# A nanobody against the Spo0A C-terminal domain-containing protein of Flavonifractor plautii

Target sequence: MTNFTLSPTFDAANASQKAELLLRRLGVRRNLVGFDYTVYMSVQVAANPSSLQLITKRLYRETAKQFHTTSIAVERAVRTVIGDCWKLEDHSLLDTLAGRRLTRSPSNSVFIDLVAGYLRYPLS

Starting nanobody (VHH): QVKLEESGGGLVQAGGSLRLSCAASGSTSSIFHMGWFRQAPGKEREFVADISVKDGRTYYADSVKGRFTIYRDNYKNTVYLQMNSLKPEDTAVYYCNAFTSDRLREYWGQGTQVTVSS

The site on this sporulation initiation factor domain combined charged and nonpolar surfaces. Target Arg25 was surrounded by binder His33, Asp50, Asn97, Phe99 and Glu106, while target Arg24 lay against binder Tyr59. Framework Phe37 and Phe47 covered target Leu21, and binder Phe32, Phe99 and Leu104 shared a target patch of Leu93, Thr96, Leu97 and Tyr118.

All structures and binding effects were computed, not measured. Numbering is sequential along each chain and follows no antibody scheme. Each mutant was built on the best design so far, called the template.

## Around target Arg25

The first mutant combined D50V in CDR2 with Y107T in CDR3. Our model estimated that the pair greatly diminished binding. Binder Asp50 had formed a salt bridge with target Arg25, which valine cannot do, while binder Tyr107 had no stable target contact. The mutant could not be placed reliably, so the cause might have been the lost charge, valine's branched shape or an indirect effect at position 107. Neither change was kept.

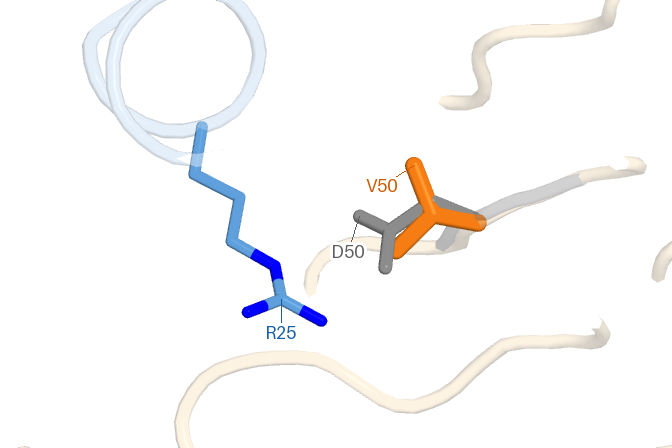
D50V beside target Arg25, overlaid on the template's pose, with the old side chain gray, the new one orange and target residues blue. Each close-up shows one of several predicted models, with close polar atoms joined by dashes; the description keeps to bonds found in a majority of the models.

With H33I in CDR1 and E106D in CDR3, the complex was predicted to hold together more tightly than the template's. Binder Ile33 rested against target Arg25 as histidine had, and the shorter Asp106 preserved the salt bridge to it. The pose shifted: binder Asp50 switched its salt bridge to target Arg24, binder Ser101 gained a backbone hydrogen bond with target Thr96, and binder Phe99 left target Leu93 and Tyr118. The benefit may have come from this reseating, though neither change was isolated. This mutant became the template.

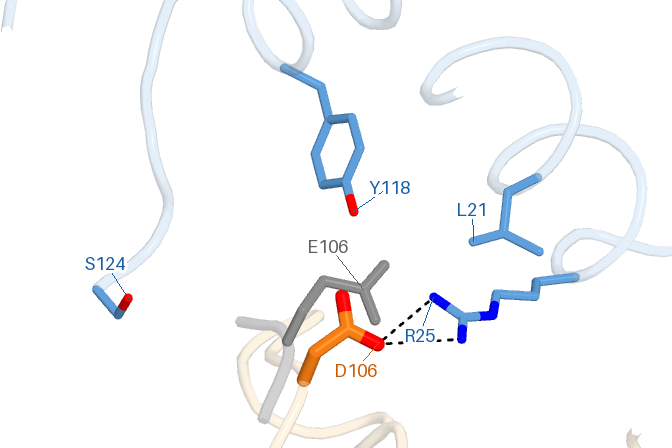
E106D with target Leu21, Arg25, Tyr118 and Ser124.

After S101N in CDR3, the binder was expected to engage the target about as before. Asn101 retained the backbone hydrogen bond with target Thr96, and binder Phe99 regained target Leu93. One small polar side chain apparently served as well as the other, and serine stayed.

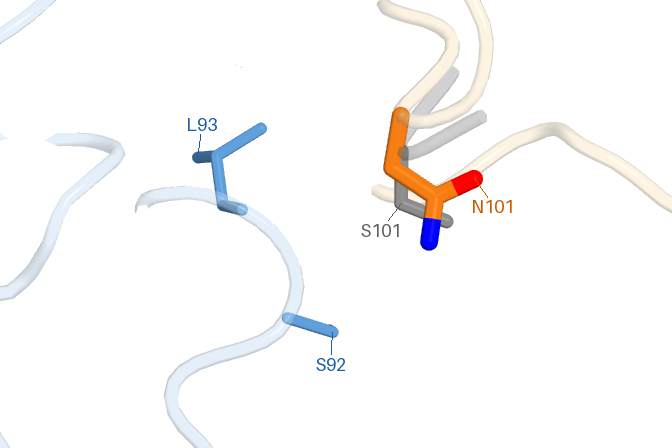
S101N near target Ser92 and Leu93.

Relative to the template, F32V in CDR1 with F99Y in CDR3 was predicted to strongly disfavor complex formation. Binder Phe32 had leaned on target Leu93, and binder Phe99 on target Arg25. No dependable pose emerged. Valine may have been too short to cover the leucine, or tyrosine's hydroxyl may have been hard to accommodate. Both changes were dropped.

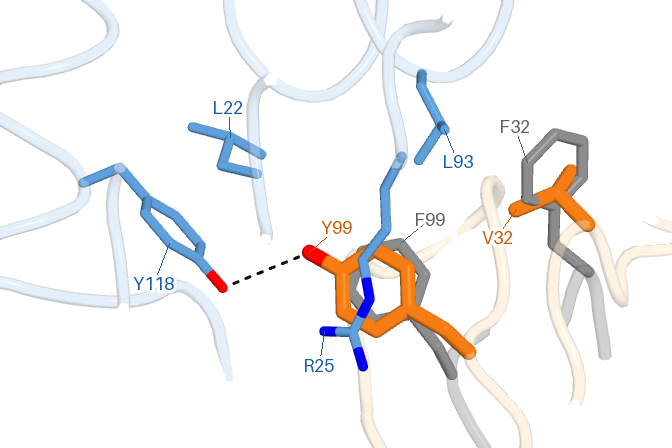
F99Y and F32V among target Leu22, Arg25, Leu93 and Tyr118.

Our model estimated that I33F in CDR1 with T58I in CDR2 left binding essentially unchanged. Phe33 lay against target Arg25 as isoleucine had, suggesting room for different shapes there, and binder residue 58 made no lasting contact in either form. Binder Asp50 recovered its salt bridge to target Arg25 and binder Phe99 reached target Leu93, but these additions brought no evident advantage. The template was retained.

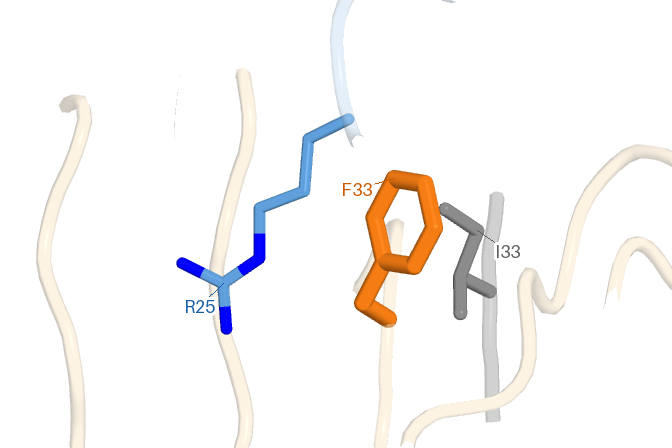
I33F next to target Arg25.

## The CDR3 face

With F99I and L104V, the complex was predicted to be far looser than the template's. Binder Phe99 had covered target Arg25, and binder Leu104 had nestled among target Thr96, Leu97 and Tyr118. Both replacements were hydrophobic, yet the mutant found no convincing placement. Ring shape at 99 or reach at 104 may therefore have mattered. The pair was discarded.

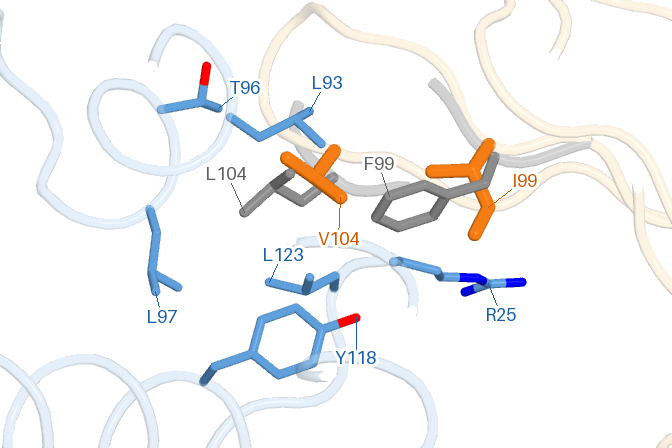
L104V and F99I overlaid on the template's pose, with target Arg25, Leu93, Thr96, Leu97 and Tyr118.

Given N97G and D106K, the binder was expected to engage the target much less readily. Target Arg25 had held a hydrogen bond with binder Asn97 and a salt bridge with binder Asp106. Glycine removed the amide, and lysine put a positive charge where the arginine had met a negative one. Either could explain why the pose became uncertain, and neither was kept.

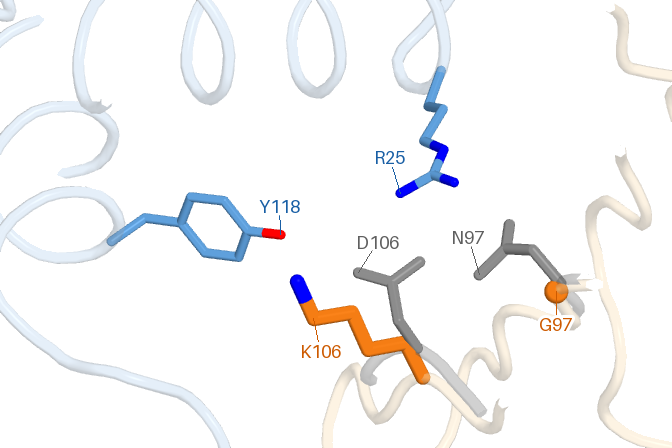
D106K and N97G overlaid on the template's pose, with target Arg25 and Tyr118.

Relative to the template, L104K alone was predicted to strongly disfavor complex formation. Leucine had fitted the largely nonpolar surface of target Thr96, Leu97 and Tyr118, whereas the lysine mutant had no trustworthy pose. The cost of burying an unpaired charge was a likely reason. Leu104 stayed.

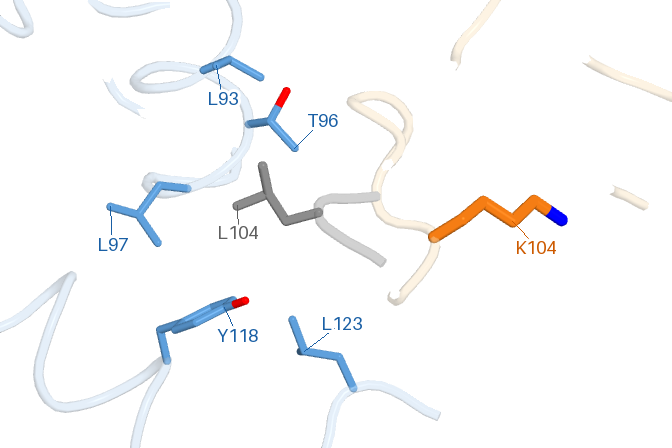
L104K overlaid on the template's pose, with target Leu93, Thr96, Leu97, Tyr118 and Leu123.

## The flanks at target Arg24 and Leu93

Our model estimated that Y59Q in CDR2 with S101T in CDR3 boosted binding. Gln59 kept tyrosine's packing against target Arg24 and added a hydrogen bond to its backbone, a natural role for a flexible amide. Thr101, with its extra methyl group, traded the backbone hydrogen bond with target Thr96 for packing against target Leu93.

Elsewhere, binder Glu44 gained a hydrogen bond to target Gln17, and binder Arg57 and Phe99 met target Leu88 and Leu93, respectively. Binder Asp50 lost its salt bridge to target Arg24. Either change could have driven the gain, and both entered the template.

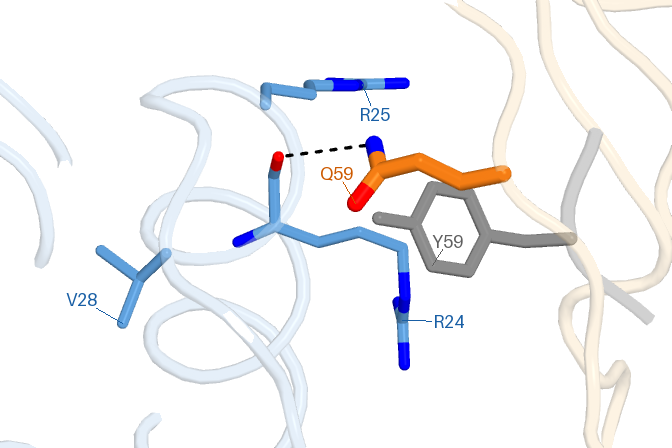
Y59Q with target Arg24, Arg25 and Val28.

With F32I in CDR1 and N97Y in CDR3, the modelled complex was much weaker than the template's. Binder Phe32 had contacted target Leu93, and binder Asn97 had hydrogen-bonded to target Arg25. With no reliable pose to inspect, loss of the ring at 32 and crowding by the new ring at 97 both remained plausible causes. The mutant was set aside.

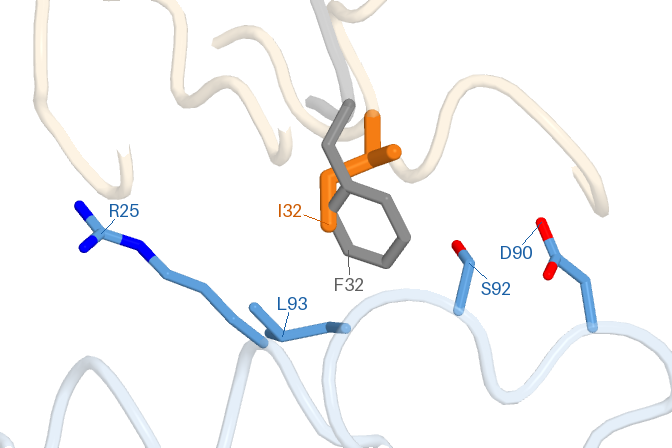
F32I with target Arg25, Asp90, Ser92 and Leu93.

After D50L in CDR2, the binder was predicted to engage the target more readily. By this stage Asp50 only grazed target Arg24, whereas leucine packed against both Arg24 and Arg25. Binder Gln59 gained hydrogen bonds to target Arg24 and the backbone of target Val28, and the backbone of binder Tyr60 also bonded to that arginine.

Arginine has a hydrocarbon stem as well as a charged tip, so leucine probably suited this spot better than an acid that had lost its salt bridge. The earlier valine differed in shape, template and accompanying change, so it had not ruled out a hydrophobic residue here. Leu50 was carried forward.

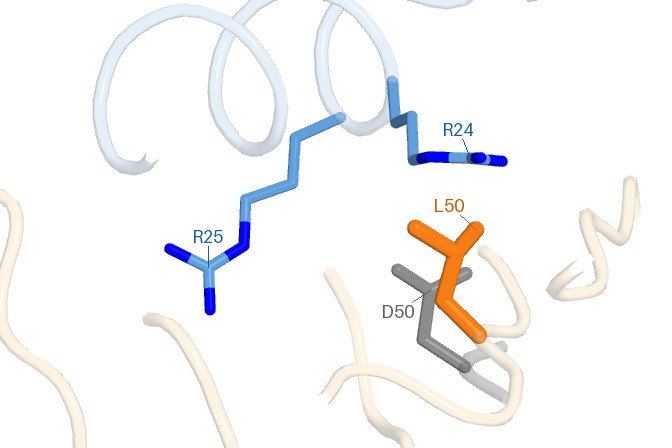
D50L beside target Arg24 and Arg25.

Relative to the template, T101R with R103Y in CDR3 seemed to leave modelled complex formation unaffected. Arg101 gave up threonine's packing against target Leu93 and only brushed target Ser92 and Thr96. Binder residue 103 stayed peripheral, skimming target Tyr121 instead of Leu123 and Ser124. New contacts from binder Phe32 to target Ser92 and Thr96 may have offset the lost packing. The template stood.

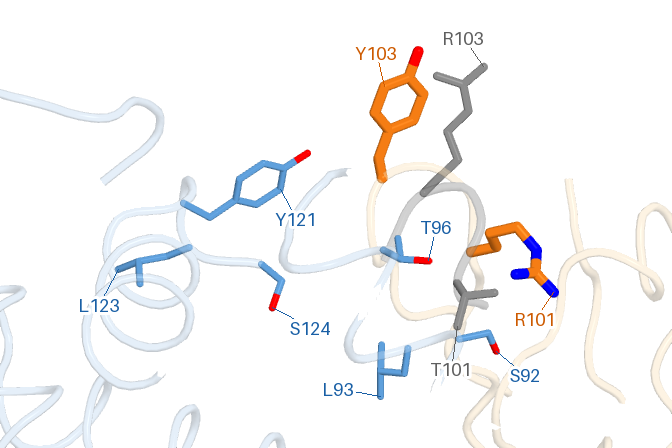
T101R and R103Y with target Ser92, Leu93, Thr96, Tyr121, Leu123 and Ser124.

Our model estimated that I33T in CDR1 with T101L in CDR3 strengthened binding. Threonine, branched like isoleucine but bearing a hydroxyl, kept the packing against target Arg25 and added a hydrogen bond to it. The larger Leu101 covered target Ser92 as well as Leu93. Binder Phe32 also reached target Arg25, while binder Gln59 lost its bond to the backbone of target Arg24. Better polar pairing, broader packing or both could have been responsible, and this mutant became the template.

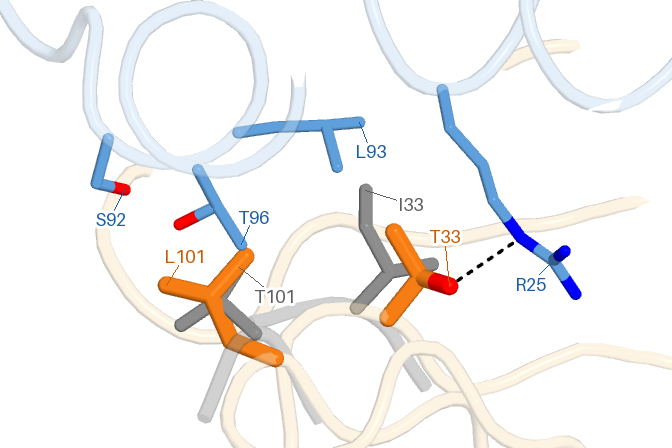
T101L and I33T with target Arg25, Ser92, Leu93 and Thr96.

## Partners of the target's arginine pair

With D106P in CDR3, the complex was predicted to hold far less tightly than the template's. Proline could not replace aspartate's salt bridge to target Arg25, and no credible pose was found. Together with the earlier mutant containing D106K, this suggested a need for an acid here, although proline might also have distorted the loop. Asp106 was retained.

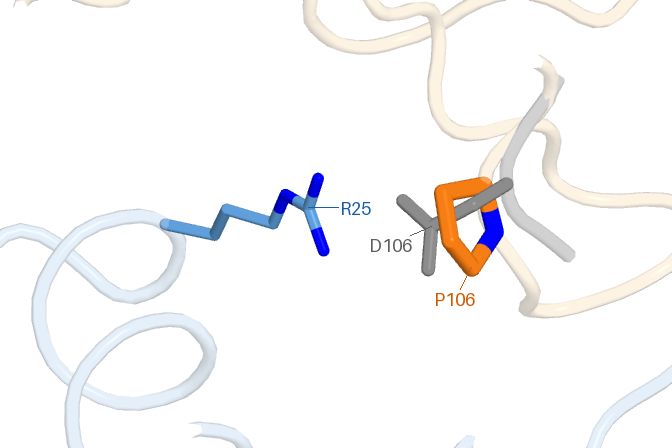
D106P overlaid on the template's pose, beside target Arg25.

After Q59Y restored the original CDR2 residue, the binder was expected to engage the target less readily. Gln59 had packed against target Arg24 and hydrogen-bonded to both it and the backbone of target Val28. Tyrosine rested on target Gly27 instead, and the backbone bond from binder Tyr60 to target Arg24 disappeared too. This isolated glutamine's advantage in this template, probably owed to that polar network. Gln59 stayed.

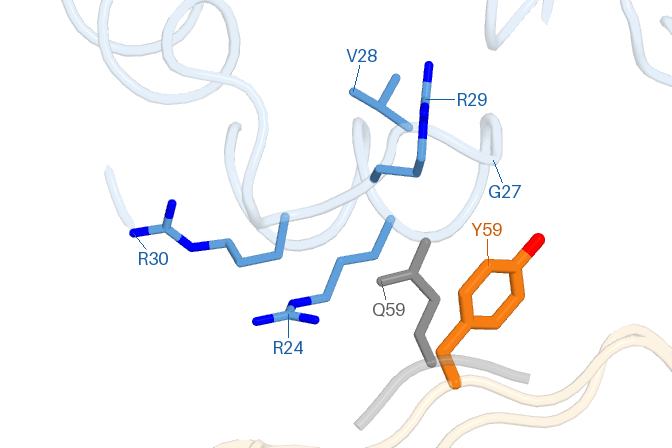
Q59Y with target Arg24, Gly27, Val28, Arg29 and Arg30.

Relative to the template, F99Y with R103S in CDR3 was computed to sharply disfavor complex formation. Binder Phe99 had sat against target Arg25 and Leu93, while binder Arg103 had scarcely reached target Ser124. The mutant could not be positioned with confidence and was dropped. Both mutants containing F99Y fared alike, which pointed to a poorly tolerated hydroxyl, although that change was never tested alone.

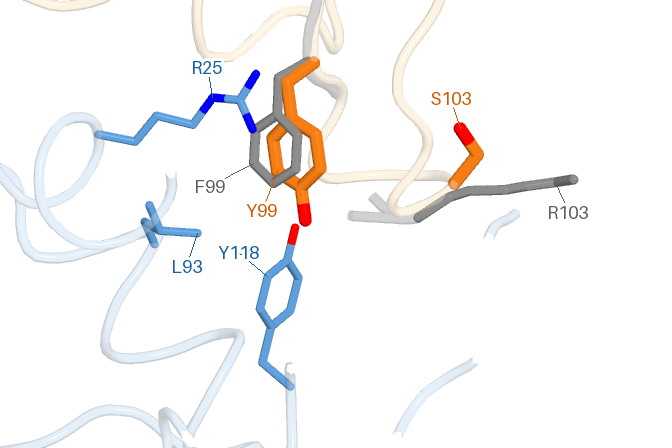
F99Y and R103S with target Arg25, Leu93 and Tyr118.

## The whole interface

The best design overall: QVKLEESGGGLVQAGGSLRLSCAASGSTSSIFTMGWFRQAPGKEREFVALISVKDGRTQYADSVKGRFTIYRDNYKNTVYLQMNSLKPEDTAVYYCNAFTLDRLRDYWGQGTQVTVSS

It differed from the start by H33T, D50L, Y59Q, S101L and E106D. Its predicted binding was far better, and its interface was modelled with confidence.

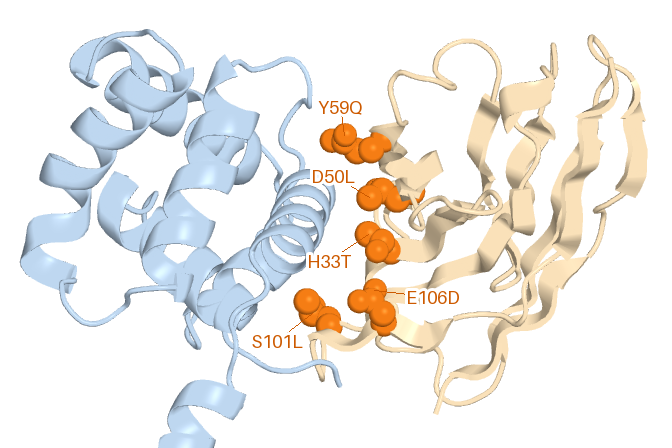
The final complex, with the target pale blue, the binder pale orange and side chains that differ from the start as orange spheres.

The predictions favored enclosing target Arg25 with mixed chemistry: an acid at binder position 106, compact hydrogen-bonding residues at 33 and 97, and phenylalanines at 32 and 99, which also covered target Leu93. Beside target Arg24, single changes supported binder Leu50 for packing and Gln59 for hydrogen bonding. Binder leucines at 101 and 104 suited the target surface spanning Ser92, Leu93, Thr96 and Tyr118. Framework Phe37 and Phe47 on target Leu21, and binder Arg57 on the backbone of the target's arginine pair, also formed part of the interface but were never varied.

The predictions argued most directly against lysine at binder position 104, proline at 106 and tyrosine at 59. Paired changes also cautioned against replacing Phe32, Phe99 or Asn97, shortening Leu104 or reversing the charge at 106. Overall, they favored keeping an acid where it held a salt bridge, and meeting the rest of the target's arginine pair with close packing and neutral hydrogen bonds.